Designing a nanobody against a Paenibacillus spike base protein

The target is a Paenibacillus spike base protein of the RCAP_Rcc01079 family, or possibly one domain of it.

Target sequence: MSTRMSSRLDPLPVKQASDYVAVTPSDTADLPDGKCVGIYCGVGGDVAVVSPSGNAVTIKAVPAGVPLFLPAKRIKATGTTATNILALY

Starting nanobody, numbered sequentially along the chain: QVQLVESGGGLVQPGGSLRLSCAASGRFLGGLHINWVRQPPGKGLEWVSGIIWSTGTQVYADSVEGRFTIIRDNDKKMVYLQMTSLKTEDTAVYYCAKDYGRISLEVEYLDSEGQGTQVTVSS

Computed backbone of the complex, before any changes:
Amino acid sequence: MSTRMSSRLDPLPVKQASDYVAVTPSDTADLPDGKCVGIYCGVGGDVAVVSPSGNAVTIKAVPAGVPLFLPAKRIKATGTTATNILALY
Amino acid sequence: QVQLVESGGGLVQPGGSLRLSCAASGRFLGGLHINWVRQPPGKGLEWVSGIIWSTGTQVYADSVEGRFTIIRDNDKKMVYLQMTSLKTEDTAVYYCAKDYGRISLEVEYLDSEGQGTQVTVSS
């Protein structure tokens, strides 16, 4: 079955984070505050995530100190080499 | 407003390589992500890889990570998908799609204008 791509509610071109929450990566638990709108790493590296729809995805070589606005419902321990990770809301 | 046109598909053997091209034109707005999605025969759309235009940060579905490389050429306004170690399950129509300011690891938020480019992996 194919699904036509479509836009959801009027998303802003760039969302601004209103909060930062420290992340303990977990292969089994979703982010306790729900899906994030972005990720920040104090020490750069790869970040393995589960997308809001459940897809396993790897973000390569995330730079330290740069907020990336990519959604995730889980930040996995396996595959994540970045540290000091904040979820942005 | 960015317009995207994909090309470069073909027939390859398993284990082979192929490079898809996505030509971008028009007005580049902040927050642009360019993505590859694919539709295998008889199946729905599957997100494959994306790149954040401003930073060059690459994102991959785990099923292609390590085999596919998304490449930005800012000067030529091109995005490529370099595919290696191709498998029969990579057979699909591939589309280049965009989004703005929204994280788009999912096909439902992507905007595609092209007809796609067919990749067939068969011995």
């Amino acid at each position: 079955m194919s699904t036509r791509m479509s836009s959801r509610l009027d998303p802003l071109p760039v969302k601004q984070a209103s909060d930062y929450v420290a992340v303990t990566p977990s292969d089994t638990a979703d982010l306790p505050d729900g899906k994030c709108v972005g990720i920040y790493c104090g020490v750069g590296g790869d970040v393995a995530v589960v997308s809001p729809s459940g897809n396993a995805v790897t973000i390569k070589a995330v730079p330290a100190g740069v907020p990336l606005f990519l959604p995730a419902k889980r930040i996995k321990a396996t595959g994540t080499t970045a540290t000091n990770i904040l979820a942005l809301y | 407003q960015v317009q995207l046109v994909e090309s470069g598909g073909g027939l390859v053997q398993p284990g082979g390589s192929l490079r898809l091209s996505c030509a971008a034109s028009g007005r580049f707005l902040g927050g642009l992500h360019i993505n590859w999605v694919r539709q295998p025969p008889g199946k729905g759309l599957e997100w494959v890889s994306g790149i954040i235009w401003s930073t060059g940060t690459q994102v991959y579905a785990d099923s292609v990570e390590g085999r596919f490389t998304i490449i930005r050429d800012n000067d030529k306004k091109m995005v490529y998908l370099q595919m290696t170690s191709l498998k029969t399950e990579d057979t699909a129509v591939y589309y280049c799609a965009k989004d703005y300011g929204r994280i788009s690891l999912e096909v439902e938020y992507l905007d595609s204008e092209g007809q796609g480019t067919q990749v067939t992996v068969s011995s």

All structures and binding outcomes described here are computed predictions, not measurements.

1. Q: What does the replacement S104T do to the starting nanobody?

A: It is predicted to be neutral. Binder S104 only grazes target P71, and T104 makes no lasting contact, so the added methyl group appears to have little to act on. The template, meaning the best design so far, remains the starting sequence.

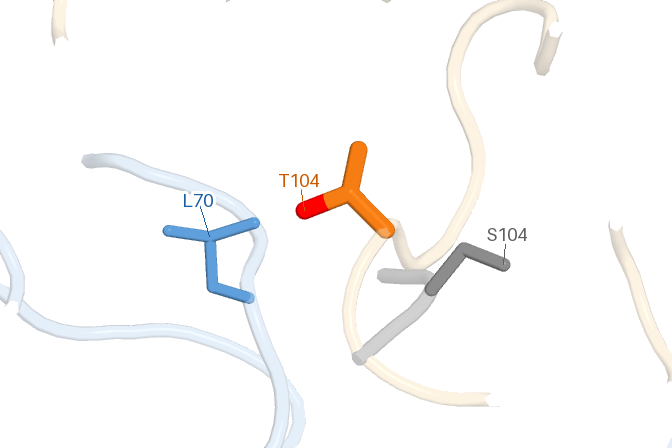
S104T beside target L70, with the old side chain gray, the new one orange and target residues blue. The close-ups each come from a single predicted structure, whose polar contacts are dashed; some don't hold up in repeat predictions, and the text doesn't count them.

2. Q: How does E106Y compare with the template?

A: It ranks worse and is dropped. Binder E106 hydrogen bonds to the backbone and side chain of target S53, whereas the tyrosine variant cannot be placed reliably. A bulky ring may be a poor substitute for a carboxylate at this polar loop.

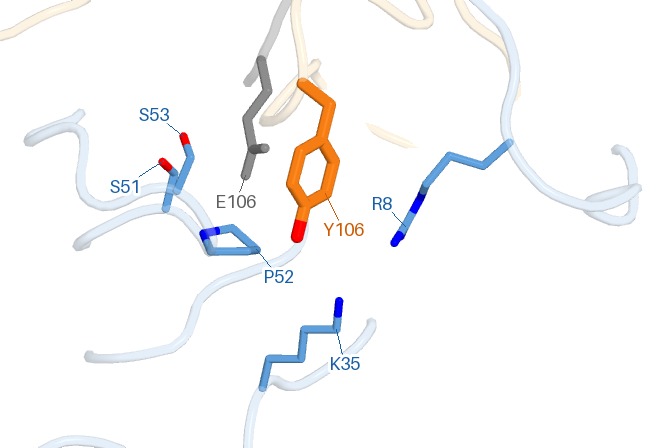
E106Y laid onto the template's pose, with target R8, K35, S51, P52 and S53.

3. Q: What happens with E106N?

A: Predicted binding is reduced, so E106 stays. The variant has no dependable pose. Asparagine can form hydrogen bonds, which suggests that polarity alone is not enough beside target S53.

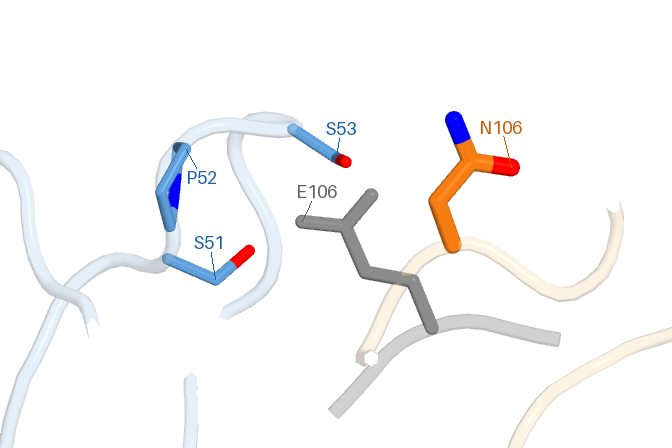
E106N with target S51, P52 and S53.

4. Q: How does T57E fare?

A: It is predicted to be damaging and is discarded. Binder T57 lightly touches target I59, K60, P63 and L68, and with glutamate the binder's placement is uncertain. Despite the nearby lysine, this patch is mostly nonpolar and probably accommodates a charge poorly.

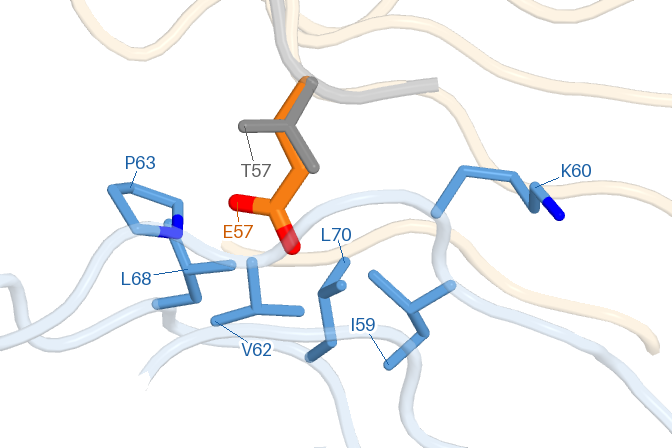
T57E laid onto the template's pose, with target I59, K60, P63 and L68.

5. Q: What is the effect of Y100W+D111T?

A: The pair ranks better and becomes the template. Binder Y100 just brushes target L12, while W100, D111 and T111 have no persistent target contact. Elsewhere, binder R102 gains packing against target F69, and binder E106 a hydrogen bond to target S51. The benefit may be indirect, and neither replacement can be credited alone.

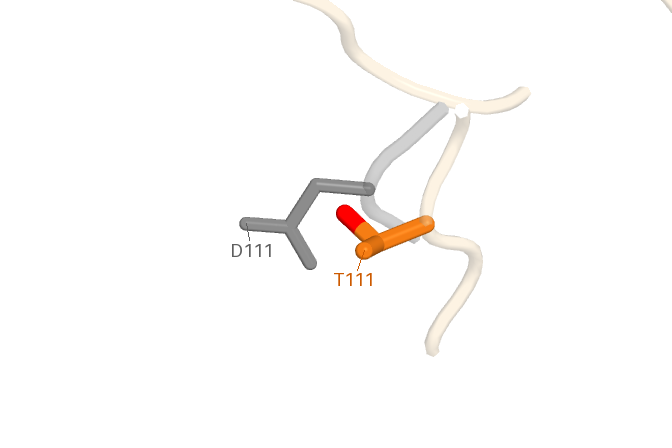
D111T, with no target residue close enough to be drawn.

6. Q: What does L105Y do?

A: It is predicted to be advantageous and is carried forward. Binder L105 rests against target S51, V57 and P71. Tyrosine keeps these contacts, reaches target L70 and hydrogen bonds to the backbone of P71. The pose shifts, and binder R102 leaves target F69. A ring with a polar tip seems to suit this largely nonpolar surface with its accessible backbone.

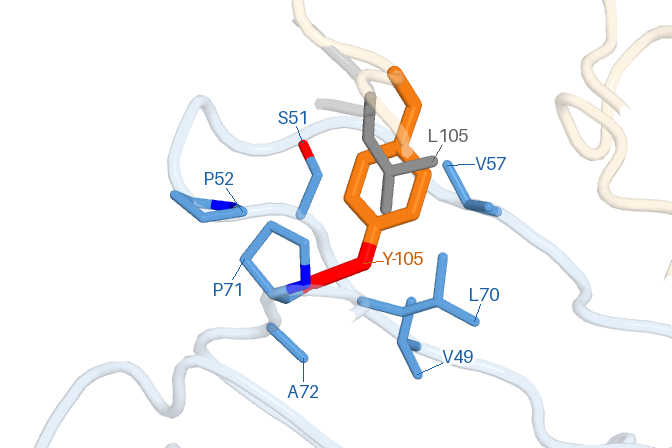
L105Y with target S51, V57, L70 and P71.

7. Q: How does I52N+Y105F rank?

A: It ranks far worse, and the template stands. No trustworthy pose emerges. Phenylalanine lacks the hydroxyl that presumably bonds to target P71, while asparagine puts a polar group where binder I52 skims target L68. Either change, or both, could be responsible.

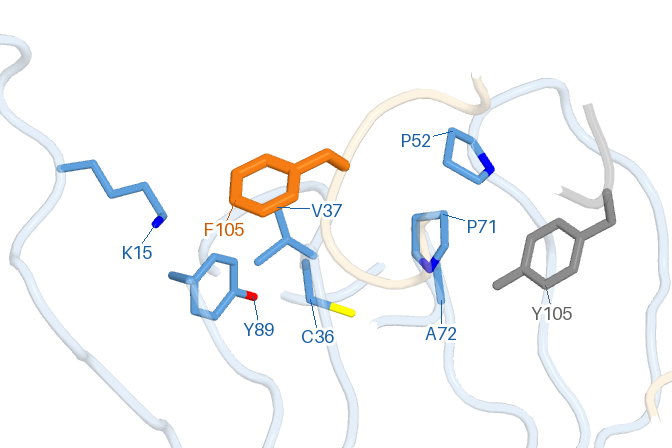
Y105F laid onto the template's pose, with target P52, P71 and A72 among the residues drawn.

8. Q: What follows from H33M?

A: Predicted binding is improved, and M33 joins the template. Binder H33 has no stable contact, and methionine only grazes target L70. The pose shifts, however: binder Y109 and T111 now pack against target R8 and R4 respectively, and binder L110 forms a backbone hydrogen bond with target M5. The gain may owe more to this rearrangement than to methionine's own contact.

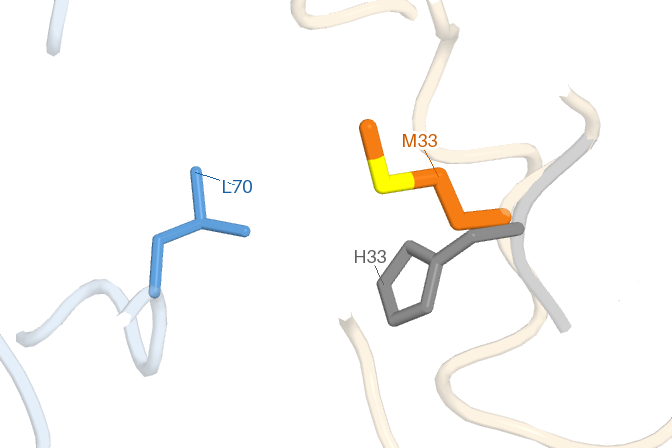
H33M with target L70, the old binder laid onto the new pose.

9. Q: What is predicted for I103W+Y105H?

A: The pair is predicted to be strongly deleterious and is rejected. In the template, binder I103 and Y105 both lie against target L70, but the variant has no reliable placement. Tryptophan may crowd this spot, or histidine may fall short of tyrosine's contacts; the trial cannot separate the two.

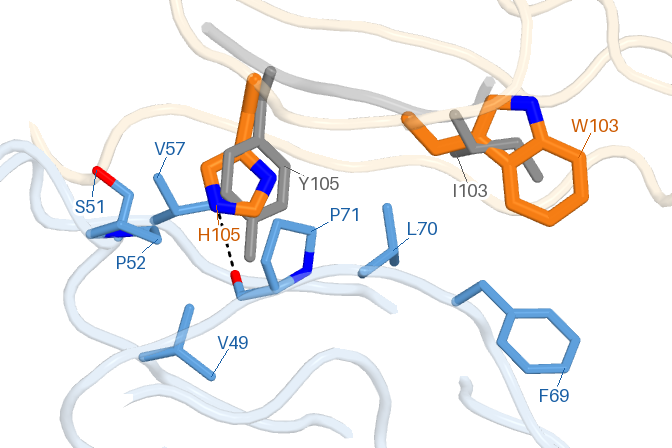
I103W+Y105H with target S51, V57, F69, L70 and P71.

10. Q: How does the binder respond to T57V?

A: The replacement is predicted to be beneficial and is kept. Threonine only brushes target I59 and K60, whereas valine packs against target L68. Exchanging a hydroxyl for a methyl at similar size probably suits this nonpolar patch. The contacts with target R4, M5 and R8 disappear, so they seem dispensable.

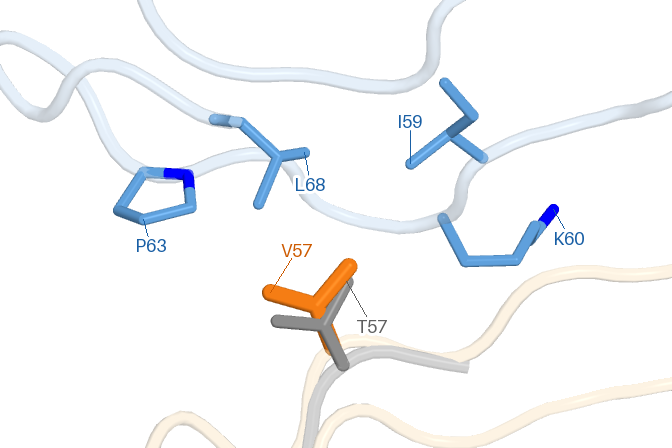
T57V with target I59, K60, P63 and L68.

11. Q: What does Y105L do in the present template?

A: It ranks worse, so Y105 stays. Leucine retains only the packing against target P71, giving up target S51, V57 and L70 and the backbone hydrogen bond. This agrees with trial 6 and points to the value of tyrosine's reach and polar tip.

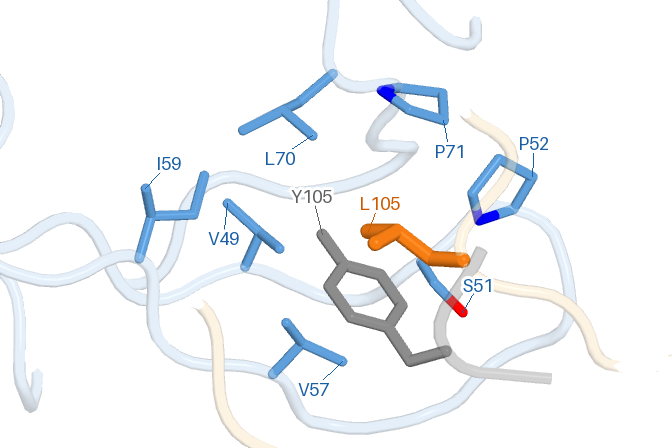
Y105L with target S51, V57, L70 and P71.

12. Q: How does S104R+E106H fare?

A: Predicted binding is greatly reduced, and neither replacement is kept. Binder R104 makes only glancing contact with target S53, where S104 has none. Binder H106 skims target S53 and N55 without glutamate's hydrogen bonds. Further away, binder D62 loses its packing against target V57 and its bond to the backbone of target T58. Losing the carboxylate is a plausible cause, though arginine may contribute.

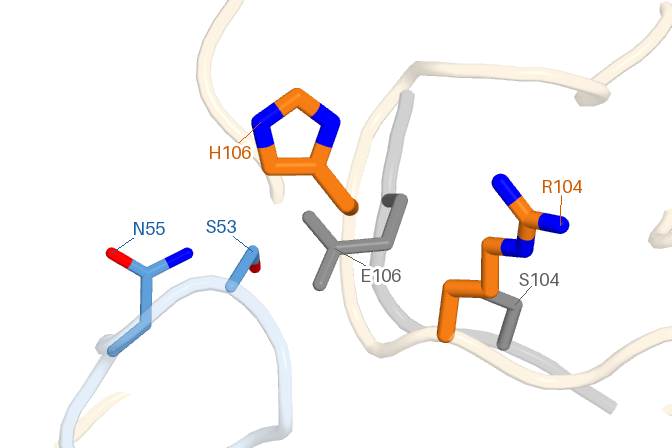
S104R+E106H with target S53 and N55, the old binder laid onto the new pose.

13. Q: What is the effect of Y105R?

A: It is predicted to be severely damaging, leaving the template as it is. The arginine variant finds no convincing pose. A flexible, charged side chain is probably ill suited to replace a ring lying against target V57, L70 and P71.

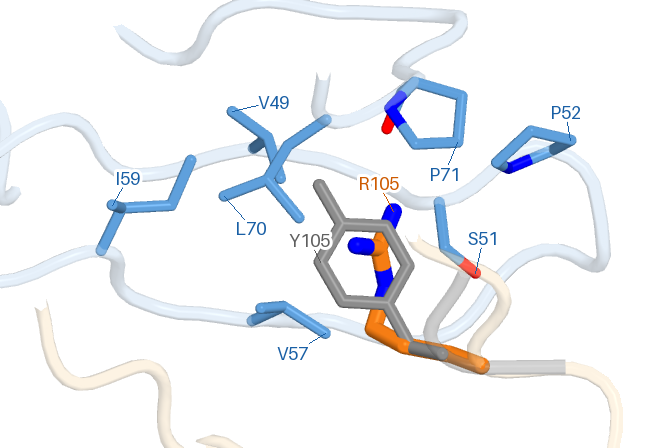
Y105R laid onto the template's pose, with target S51, V57, L70 and P71.

14. Q: How does Q58S compare with the template?

A: It ranks worse and is set aside. Both glutamine and serine at binder position 58 make the same main-chain hydrogen bond with target K60, so the contacts do not explain the loss.

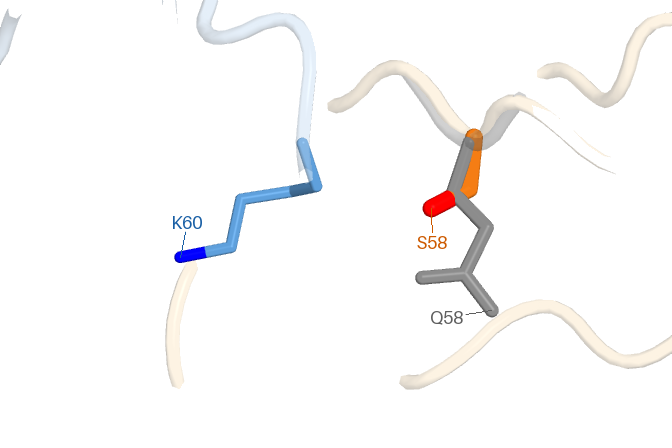
Q58S with target K60, the old binder laid onto the new pose.

15. Q: What happens with I52L+E106D?

A: The pair is predicted to be advantageous and becomes the template. Binder I52 packs against target L68 and L70, and leucine keeps only L70. Binder D106 still hydrogen bonds to target S53, but loses the backbone bond and packing there. Meanwhile binder I103 gains contact with target P71, and binder Y105 with target P52. The replacements may let these neighbours settle more closely, though their separate contributions are unknown.

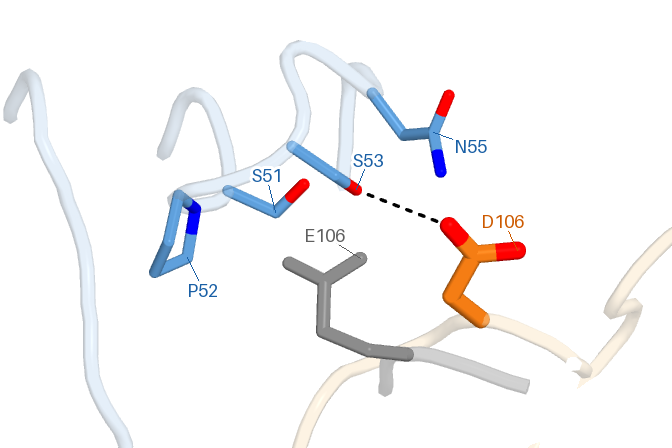
E106D with target S51, P52, S53 and N55.

16. Q: What does V57K in the binder do?

A: Predicted binding is sharply reduced, so valine stays. Valine rests against target L68, while the lysine variant cannot be positioned with confidence. Repulsion from target K60 may contribute, but glutamate also ranks worse here, which suggests that the patch disfavors long, charged side chains of either sign.

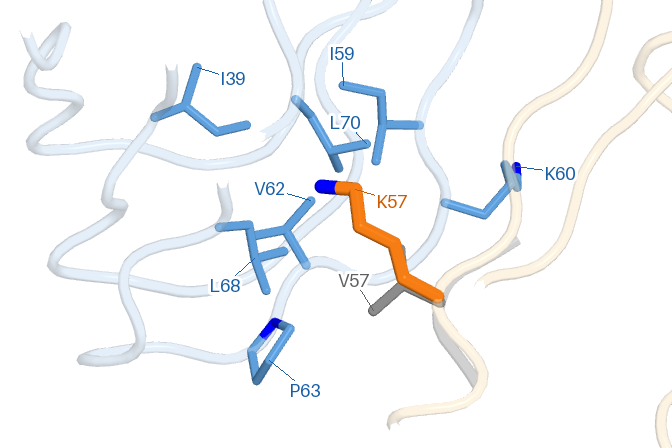
V57K laid onto the template's pose, with target I59, K60, P63 and L68.

17. Q: How does T55Y+V59Q rank?

A: It ranks far worse and is not adopted. In the template, binder T55 grazes target L68 and binder V59 packs against target I59; the variant's pose is uncertain. Tyrosine may be too large, or glutamine too polar for an isoleucine partner, but neither is tested alone.

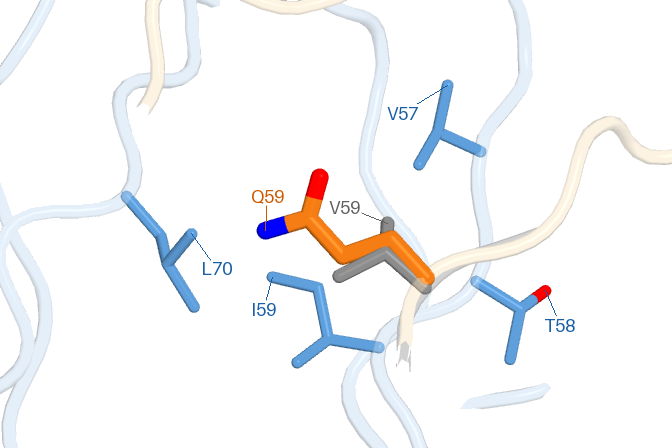
V59Q laid onto the template's pose, with target V57, T58, I59 and L70.

The best design overall comes from trial 15 and carries H33M+I52L+T57V+Y100W+L105Y+E106D+D111T. It ranks far better than the starting nanobody, and its interface is predicted with confidence.

Final sequence: QVQLVESGGGLVQPGGSLRLSCAASGRFLGGLMINWVRQPPGKGLEWVSGILWSTGVQVYADSVEGRFTIIRDNDKKMVYLQMTSLKTEDTAVYYCAKDWGRISYDVEYLTSEGQGTQVTVSS

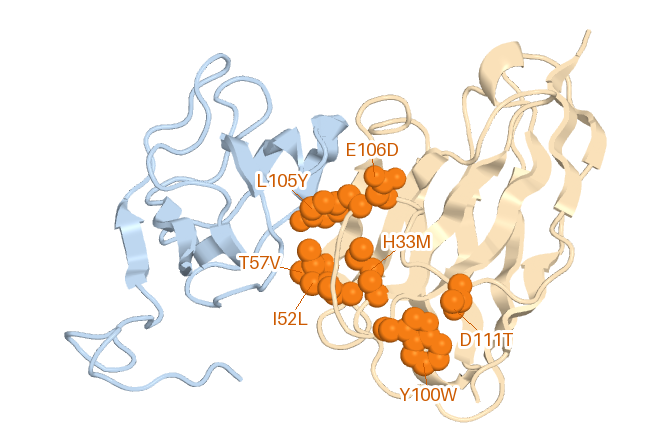
The whole final complex, with the target pale blue, the binder pale orange and side chains that differ from the start as orange spheres.

What does this target want from a binder? The predictions favor backbone pairing along a target strand, with binder Q58, Y60 and D62 bonded to target K60, T58 and A56 respectively. Acidic side chains support this pairing through salt bridges, from binder D62 to target K76 and from binder E65 to target K60. Glutamine is preferred to serine at binder position 58, for reasons that remain unclear.

Alongside, the predictions favor nonpolar packing: binder W47 on target V57, binder V59 on target I59, binder V57 on target L68, and binder L52 and I103 on target L70. Of the residues tried at binder position 105, tyrosine does best, combining broad packing with a hydrogen bond to the backbone of target P71. At binder position 106, facing target S53, they favor an acidic residue. Binder M33, W100 and T111 are retained without a clear direct role.

The predictions argue against a charge at binder position 57, leucine or arginine at 105, and tyrosine or asparagine at 106. The large predicted losses with I52N+Y105F, I103W+Y105H, S104R+E106H and T55Y+V59Q warn against those pairs without showing which member is responsible.